The target was a bacterial DUF433 domain-containing protein.

Target sequence: MGDWQYLVERPHPWRRQLYIKGRKLLASTVWQDMVVNQMSLEEAAENWNLPLAAVEEAIRYCESHQELLKLEAEEERYRLQEQGVSLEPKTTH

Starting nanobody, numbered sequentially along the chain: EVQLVESGGGLVQPGRSLTLSCAASGSGFGLGIYGWYRQAPGKQRELVAAIGYFEINYADSVKGRFTISRDNAKNSIYLQMNSLRPEDTALYYCARWDLLSPYSTYWGQGTQVTVSS

Here is the predicted structure of the unmutated complex.
């Protein structure tokens, strides 16, 4: 049983991953933004105006729930395809 | 875009060791989650080990024998494989997971590990 001090569930038709408490901000958004923009923990906390502990929780949550996040990324991809958006995989040749 | 290049595979006898390396390039900073997956002939691709900023996870079949590590200065991920068994024979892939891409995983081309007498 995990208790998250800075993360909460929010109602959504199909998404189950957690949000930053008090925000309409997914923990995964914080984590992914750090990855893409090569931010330190401190920079992310400053950028989002979050306690450092909240950023750390977001990272720990994402790293420990990869299967859920992968499933929900696949669900989002499926729904975008239903709207006619091309989602061809990137080739790393 | 992310490019992943694996190396270090080969043919080894049971009980021996190998170290696999994965060089990551492109937009690839090290807060991402990197993993080693493997696929044996006729089997599904399976996670072997994953490493993030705080968490390391291993498949039960390799716990105690394999160690994943990362060197952020070299943008490299390693898999130390000790006490190798014939059932470890597979094509080993380095992978990086990325939520902001329309694709959930970037894959390398793989490196073959064969454990045989």

Every structure here, and every gain, loss or lack of change, was computed rather than measured.

## Variant 1: Four CDR3 positions

R96L+D98H+L100Q+Y103L altered the binder's CDR3. L100 had rested against target Q32 and V36, and Y103 against target K90, while R96 and D98 grazed target V35 and Q32, respectively. The combination was expected to hurt relative to the starting design. The binder could not be placed reliably. Putting polar glutamine beside target V36 may have cost a hydrophobic contact, though any of the four mutations could have contributed.

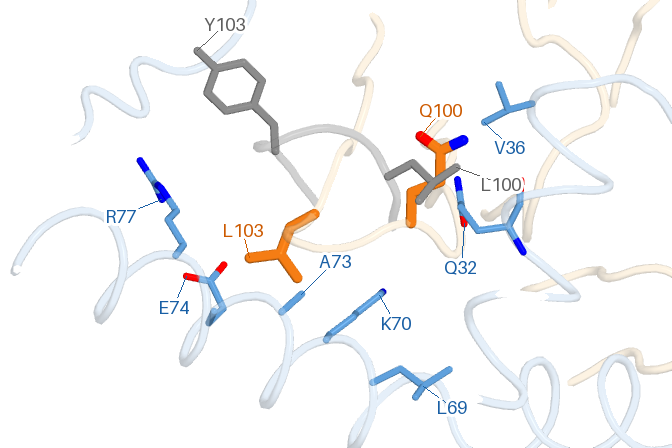
Y103L and L100Q overlaid on the earlier pose near target Q32, V36 and A73, with old side chains gray, new ones orange and target residues blue. Here and below, any dashes link polar atoms that lie close in one sampled model; the discussion ignores those that don't recur across predictions.

## Variant 2: Two CDR3 aromatics

In the starting design, W97 lay against target W31 and K70, and Y103 against target K90. Trimming both with W97L+Y103F was predicted to hurt. No dependable complex emerged, so the loss of the indole could not be separated from that of the tyrosine hydroxyl.

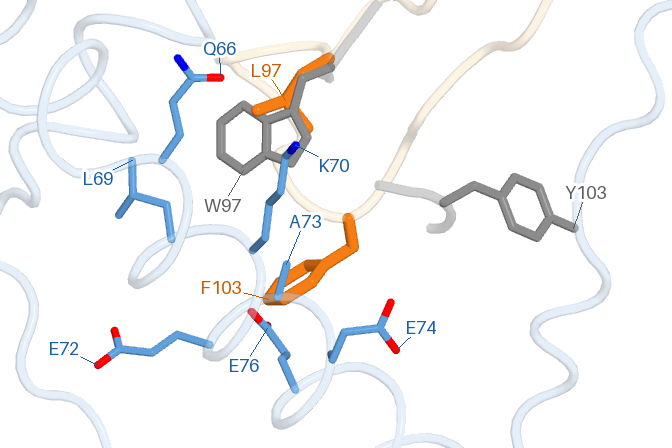
W97L and Y103F on the earlier pose, near target Q66, K70 and A73.

## Variant 3: I33 and CDR3

I33N+D98Q+L99S+Y103L made two aliphatic side chains polar. I33 had contacted target W31, E63 and Q66, and L99 had met target W31, Q32 and L69, with a backbone hydrogen bond to that glutamine. D98 and Y103 lay by target Q32 and K90, respectively. These mutations were expected to hurt, and they left the binder's position uncertain. Stripping hydrophobic cover from target W31 was a plausible cause.

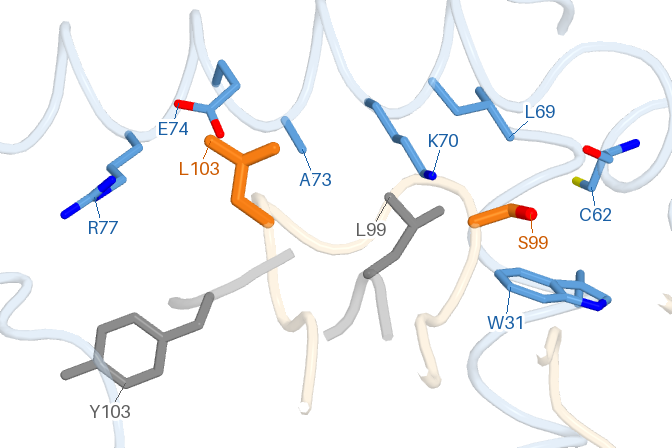
L99S and Y103L on the earlier pose, beside target W31, L69 and A73.

## Variant 4: One mutation in each loop

F29W+N57H+L99I changed two peripheral residues, which brushed target Q38 and E63, respectively, and the leucine seated against target W31, Q32 and L69. The prediction was that it would hurt, so the starting design remained the best so far. Without a trustworthy model of the complex, the contacts offered no explanation.

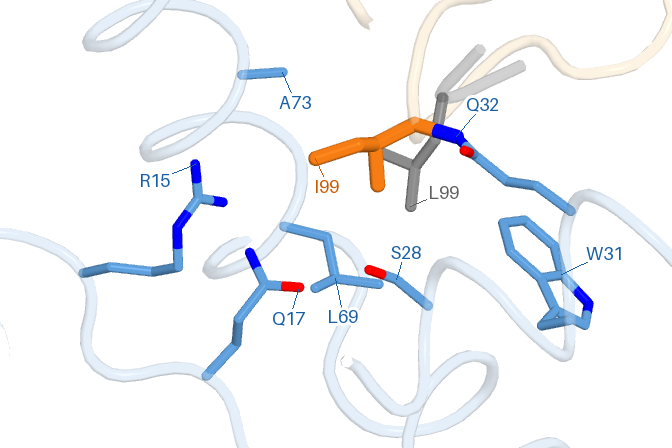
L99I among target W31, Q32 and L69.

## Variant 5: Positions 55 and 101

Before E55T+S101P, the binder's E55 sat against target E63 and made a backbone hydrogen bond to it, while S101 had no lasting partner. The pair was expected to help, and this variant became the best design so far.

T55 kept both interactions and added another hydrogen bond to target E63. P101 made no stable contact, but Y103 gained one with target A73. Replacing a carboxylate beside another carboxylate with a hydroxyl probably turned repulsion into attraction. Proline may also have stiffened CDR3, and neither mutation was tried alone.

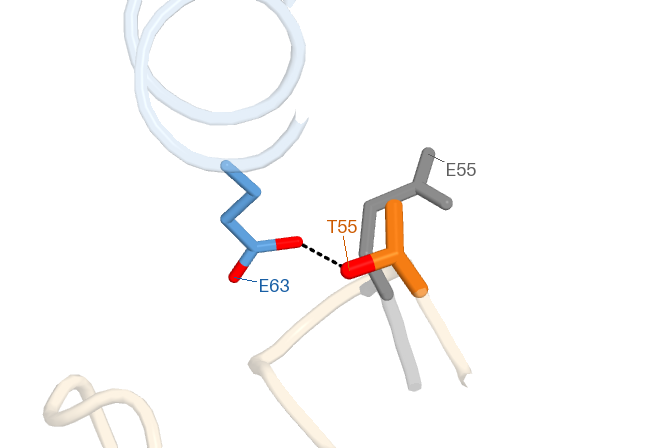
E55T next to target E63.

## Variant 6: Positions 97 and 102

W97K+P102L was built on the design carrying T55 and P101, where W97 leaned on target Q66 and K70, and P102 just reached target R77. It was expected to hurt. L102 settled against target R77 and Y103 picked up target K70, but K97 only skimmed target W31 and Q66, and L100 lost target V36. In this pose, lysine probably could not replace the indole's broad surface, and its charge may have been unwelcome near target K70.

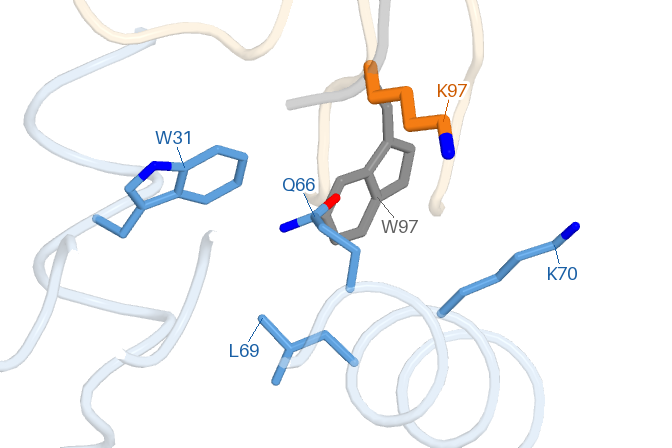
W97K with target W31, Q66, L69 and K70.

## Variant 7: Positions 32, 97 and 100

G32Y+W97K+L100F replaced a glycine with no regular partner, the tryptophan against target Q66 and K70, and the leucine against target Q32 and V36. Together the mutations were predicted to hurt badly. No clear binding arrangement was found. The loops as they then stood may have been unable to fit two new rings while losing the indole.

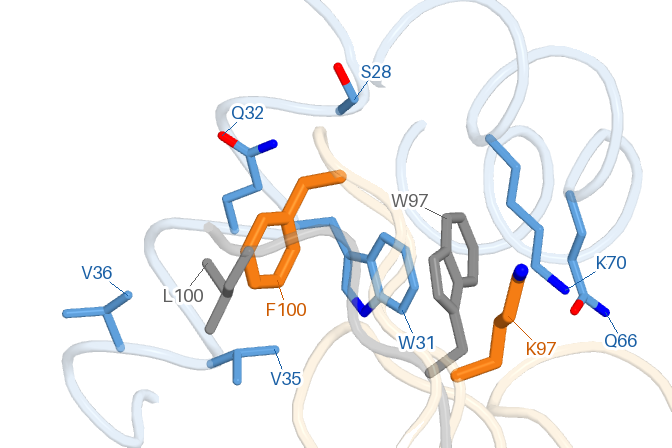
L100F and W97K on the earlier pose, near target Q32, V36, Q66 and K70.

## Variant 8: Rings in CDR3

W97Y+L99F+S104P came next. W97 had touched target Q66 and K70, L99 had nestled among target W31, Q32 and L69, and S104 had no consistent contact. The set was expected to hurt, and the binder's placement was unresolved. Phenylalanine may have been too bulky for position 99, though its effect was not isolated.

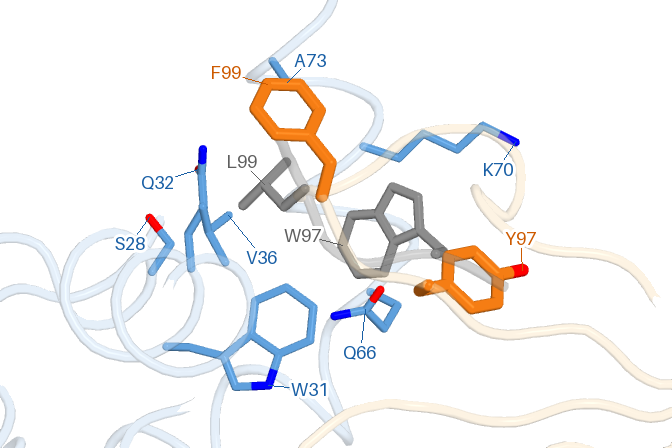
L99F and W97Y near target W31, Q32, Q66 and K70.

## Variant 9: Positions 100, 102 and 105

L100F+P102L+T105V started from L100 on target Q32 and V36, P102 at the edge of target R77, and T105 without a steady partner. It was expected to make little difference and was not carried forward.

F100 held only target Q32, L102 met target R77 and L87, and V105 grazed target T92. Y103 traded target A73 for K70, while L31 lost target I59. The gains and losses may simply have cancelled.

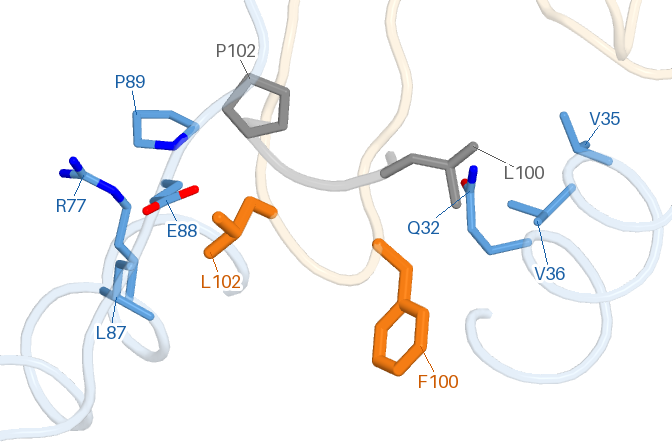
L100F and P102L with target Q32, V36, R77 and L87.

## Variant 10: Two glycines and two CDR3 residues

G28L+G52H+W97Q+D98N removed the indole from target Q66 and K70 and changed three lightly engaged residues: G28 by target V35 and Q38, G52 by target E63, and D98 by target W31. This was expected to hurt considerably. The modelled complex was too uncertain to read, but replacing glycines can crowd neighbours or strain a loop's backbone.

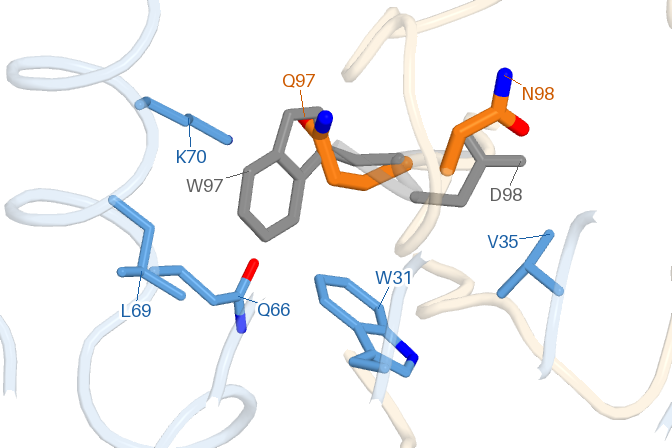
W97Q and D98N on the earlier pose, beside target W31, Q66 and K70.

## Variant 11: CDR1 and position 96

In the best design so far, L31 lay across target W31, M34, V35 and I59, I33 met target W31, E63 and Q66, and R96 brushed target V35. L31F+I33D+R96I was predicted to hurt severely, and it gave no reliable pose. Aspartate was a reasonable suspect, since it would put a negative charge near target E63. That also fitted the earlier loss with polar asparagine at position 33, although both came with other mutations.

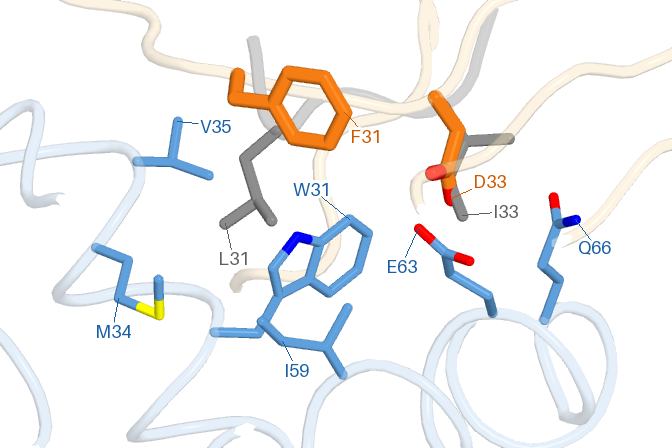
L31F and I33D on the earlier pose, among target W31, M34, V35 and E63.

## Variant 12: Positions 27, 53 and 97

S27T+Y53P+W97Y involved all three loops. S27 had skirted target Q38, Y53 had rested on target L41 with a backbone hydrogen bond to target E63, and W97 had contacted target Q66 and K70. The variant was expected to hurt a great deal, and its orientation on the target was unclear. Proline lacks both an aromatic ring and a backbone NH, so it may have disrupted the way CDR2 met the target.

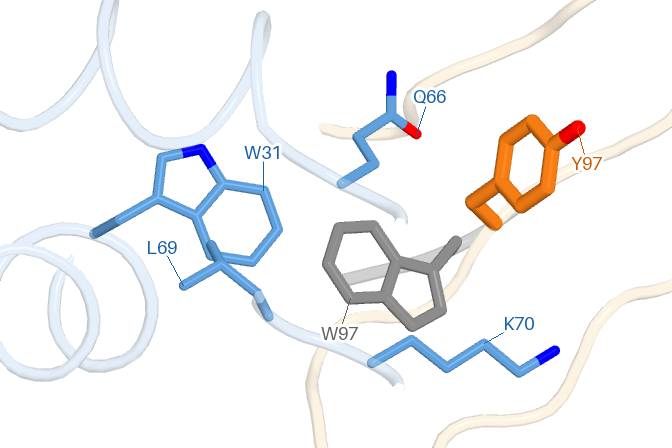
W97Y near target W31, Q66, L69 and K70.

## Variant 13: Positions 28 and 54

G28M+F54W enlarged two residues. G28 had lightly touched target V35 and Q38, while F54 had fitted against target E56, I59 and R60 and made a backbone hydrogen bond to target E63. The pair was predicted to hurt greatly. No convincing complex resulted. Crowding at either site was plausible, and both variants that gave position 28 a large side chain fared very poorly.

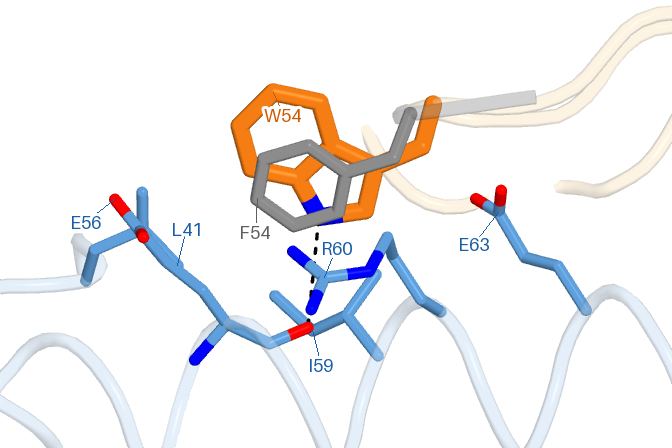
F54W beside target E56, I59, R60 and E63.

## Variant 14: Positions 32, 99 and 102

G32Y+L99V+P102L changed the unengaged G32, the L99 that contacted target W31, Q32 and L69, and the P102 that grazed target R77. It was expected to help, and all three mutations joined T55 and P101 in the best design so far.

The binder shifted on the target. Y32 met target V35, V99 lay against target W31, Q32 and V35 without leucine's backbone hydrogen bond, and L102 reached target A73. Y103 gained target W31 and L69 and a hydrogen bond to target Q32. Meanwhile L31, W97 and L100 let go of target I59, K70 and Q32, respectively. The smaller valine may have made room for tyrosine, letting both cover hydrophobic target V35, though no mutation could be credited alone.

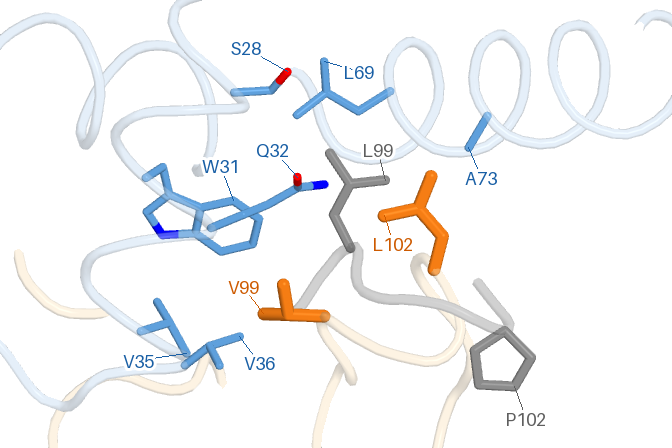
L99V and P102L with target W31, Q32, V35 and A73.

## Variant 15: G30 and CDR3

G30S+W97K+L100F+S104P was made in the shifted pose, where W97 retained target Q66, L100 retained target V36, and G30 and S104 had no stable partners. The prediction was that it would help, making this the best design so far.

K97 lay along target Q66, F100 covered target Q32 and V36, and S30 and P104 remained unengaged. P101 gained target A73, while Y103 gave up its contacts with target W31, Q32 and L69. Y32, K97 and F100 had fared very badly together in variant 7, so their surroundings evidently mattered. With position 97 already off target K70, lysine may have been easier to accommodate.

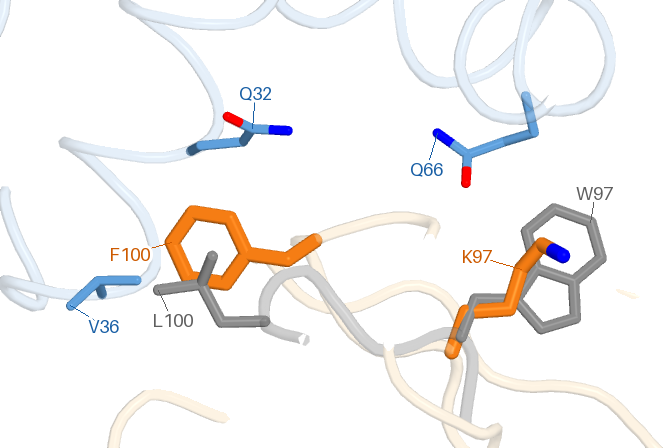
L100F and W97K beside target Q32, V36 and Q66.

## Variant 16: Positions 31, 54 and 101

L31I+F54Y+P101I altered L31 on target M34 and V35, F54 on target E56, I59 and R60, and P101, by now against target L69, K70 and A73. It was expected to hurt and was not kept.

I31 and Y54 preserved their predecessors' contacts, but I101 only skimmed target K70 and R77. K97 gained a hydrogen bond to target Q66, and L102 reached target W31 and L69. Losing proline's fit and rigidity may have outweighed those gains, although the other two mutations could have contributed.

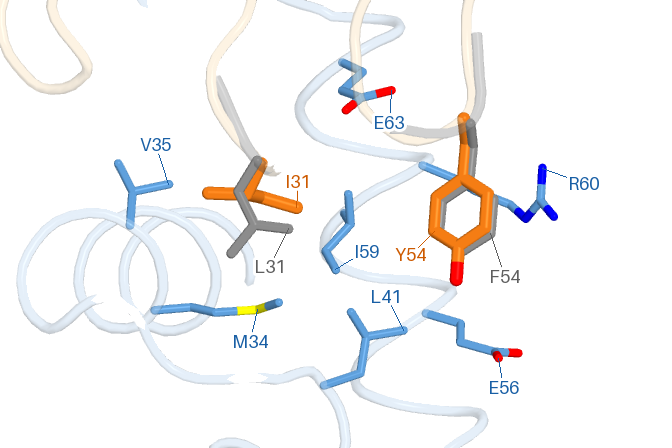
F54Y and L31I with target M34, V35, E56, I59 and R60.

## The final design

Variant 15 was the best overall and was predicted to be far better than the start. It carried G30S+G32Y+E55T+W97K+L99V+L100F+S101P+P102L+S104P, and its interface was modelled with confidence.

Final sequence: EVQLVESGGGLVQPGRSLTLSCAASGSGFSLYIYGWYRQAPGKQRELVAAIGYFTINYADSVKGRFTISRDNAKNSIYLQMNSLRPEDTALYYCARKDVFPLYPTYWGQGTQVTVSS

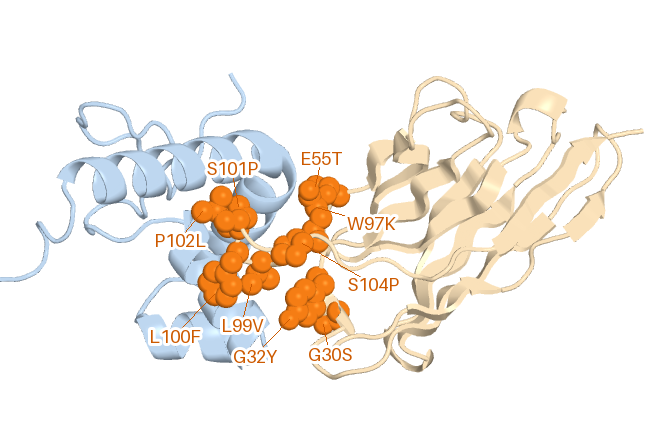
The whole final complex, with the target pale blue, the binder pale orange and side chains that differ from the start as orange spheres.

## What this target wants

The predictions favored a CDR2 anchored to target E63 by backbone hydrogen bonds from binder positions 53 to 55. Aromatic Y53 and F54 covered target L41 and I59, respectively, and a small, neutral hydrogen-bonding side chain suited position 55.

They also favored hydrophobic cover for target W31, M34, V35 and V36, supplied by the binder's aliphatic L31 and I33, compact V99, and aromatic Y32 and F100. Binder P101 and L102 lined the target helix from L69 to R77, and S27 hydrogen-bonded to target Q38. Lysine at 97 appeared in an improved design only after the pose had shifted.

The predictions argued against polar residues at binder positions 33 and 99, extra bulk at 28, 54 or 99, proline at 53, and replacing P101 with isoleucine. Each caution came from combined mutations, and side chains disfavored in one setting could belong to a better design once their neighbours changed.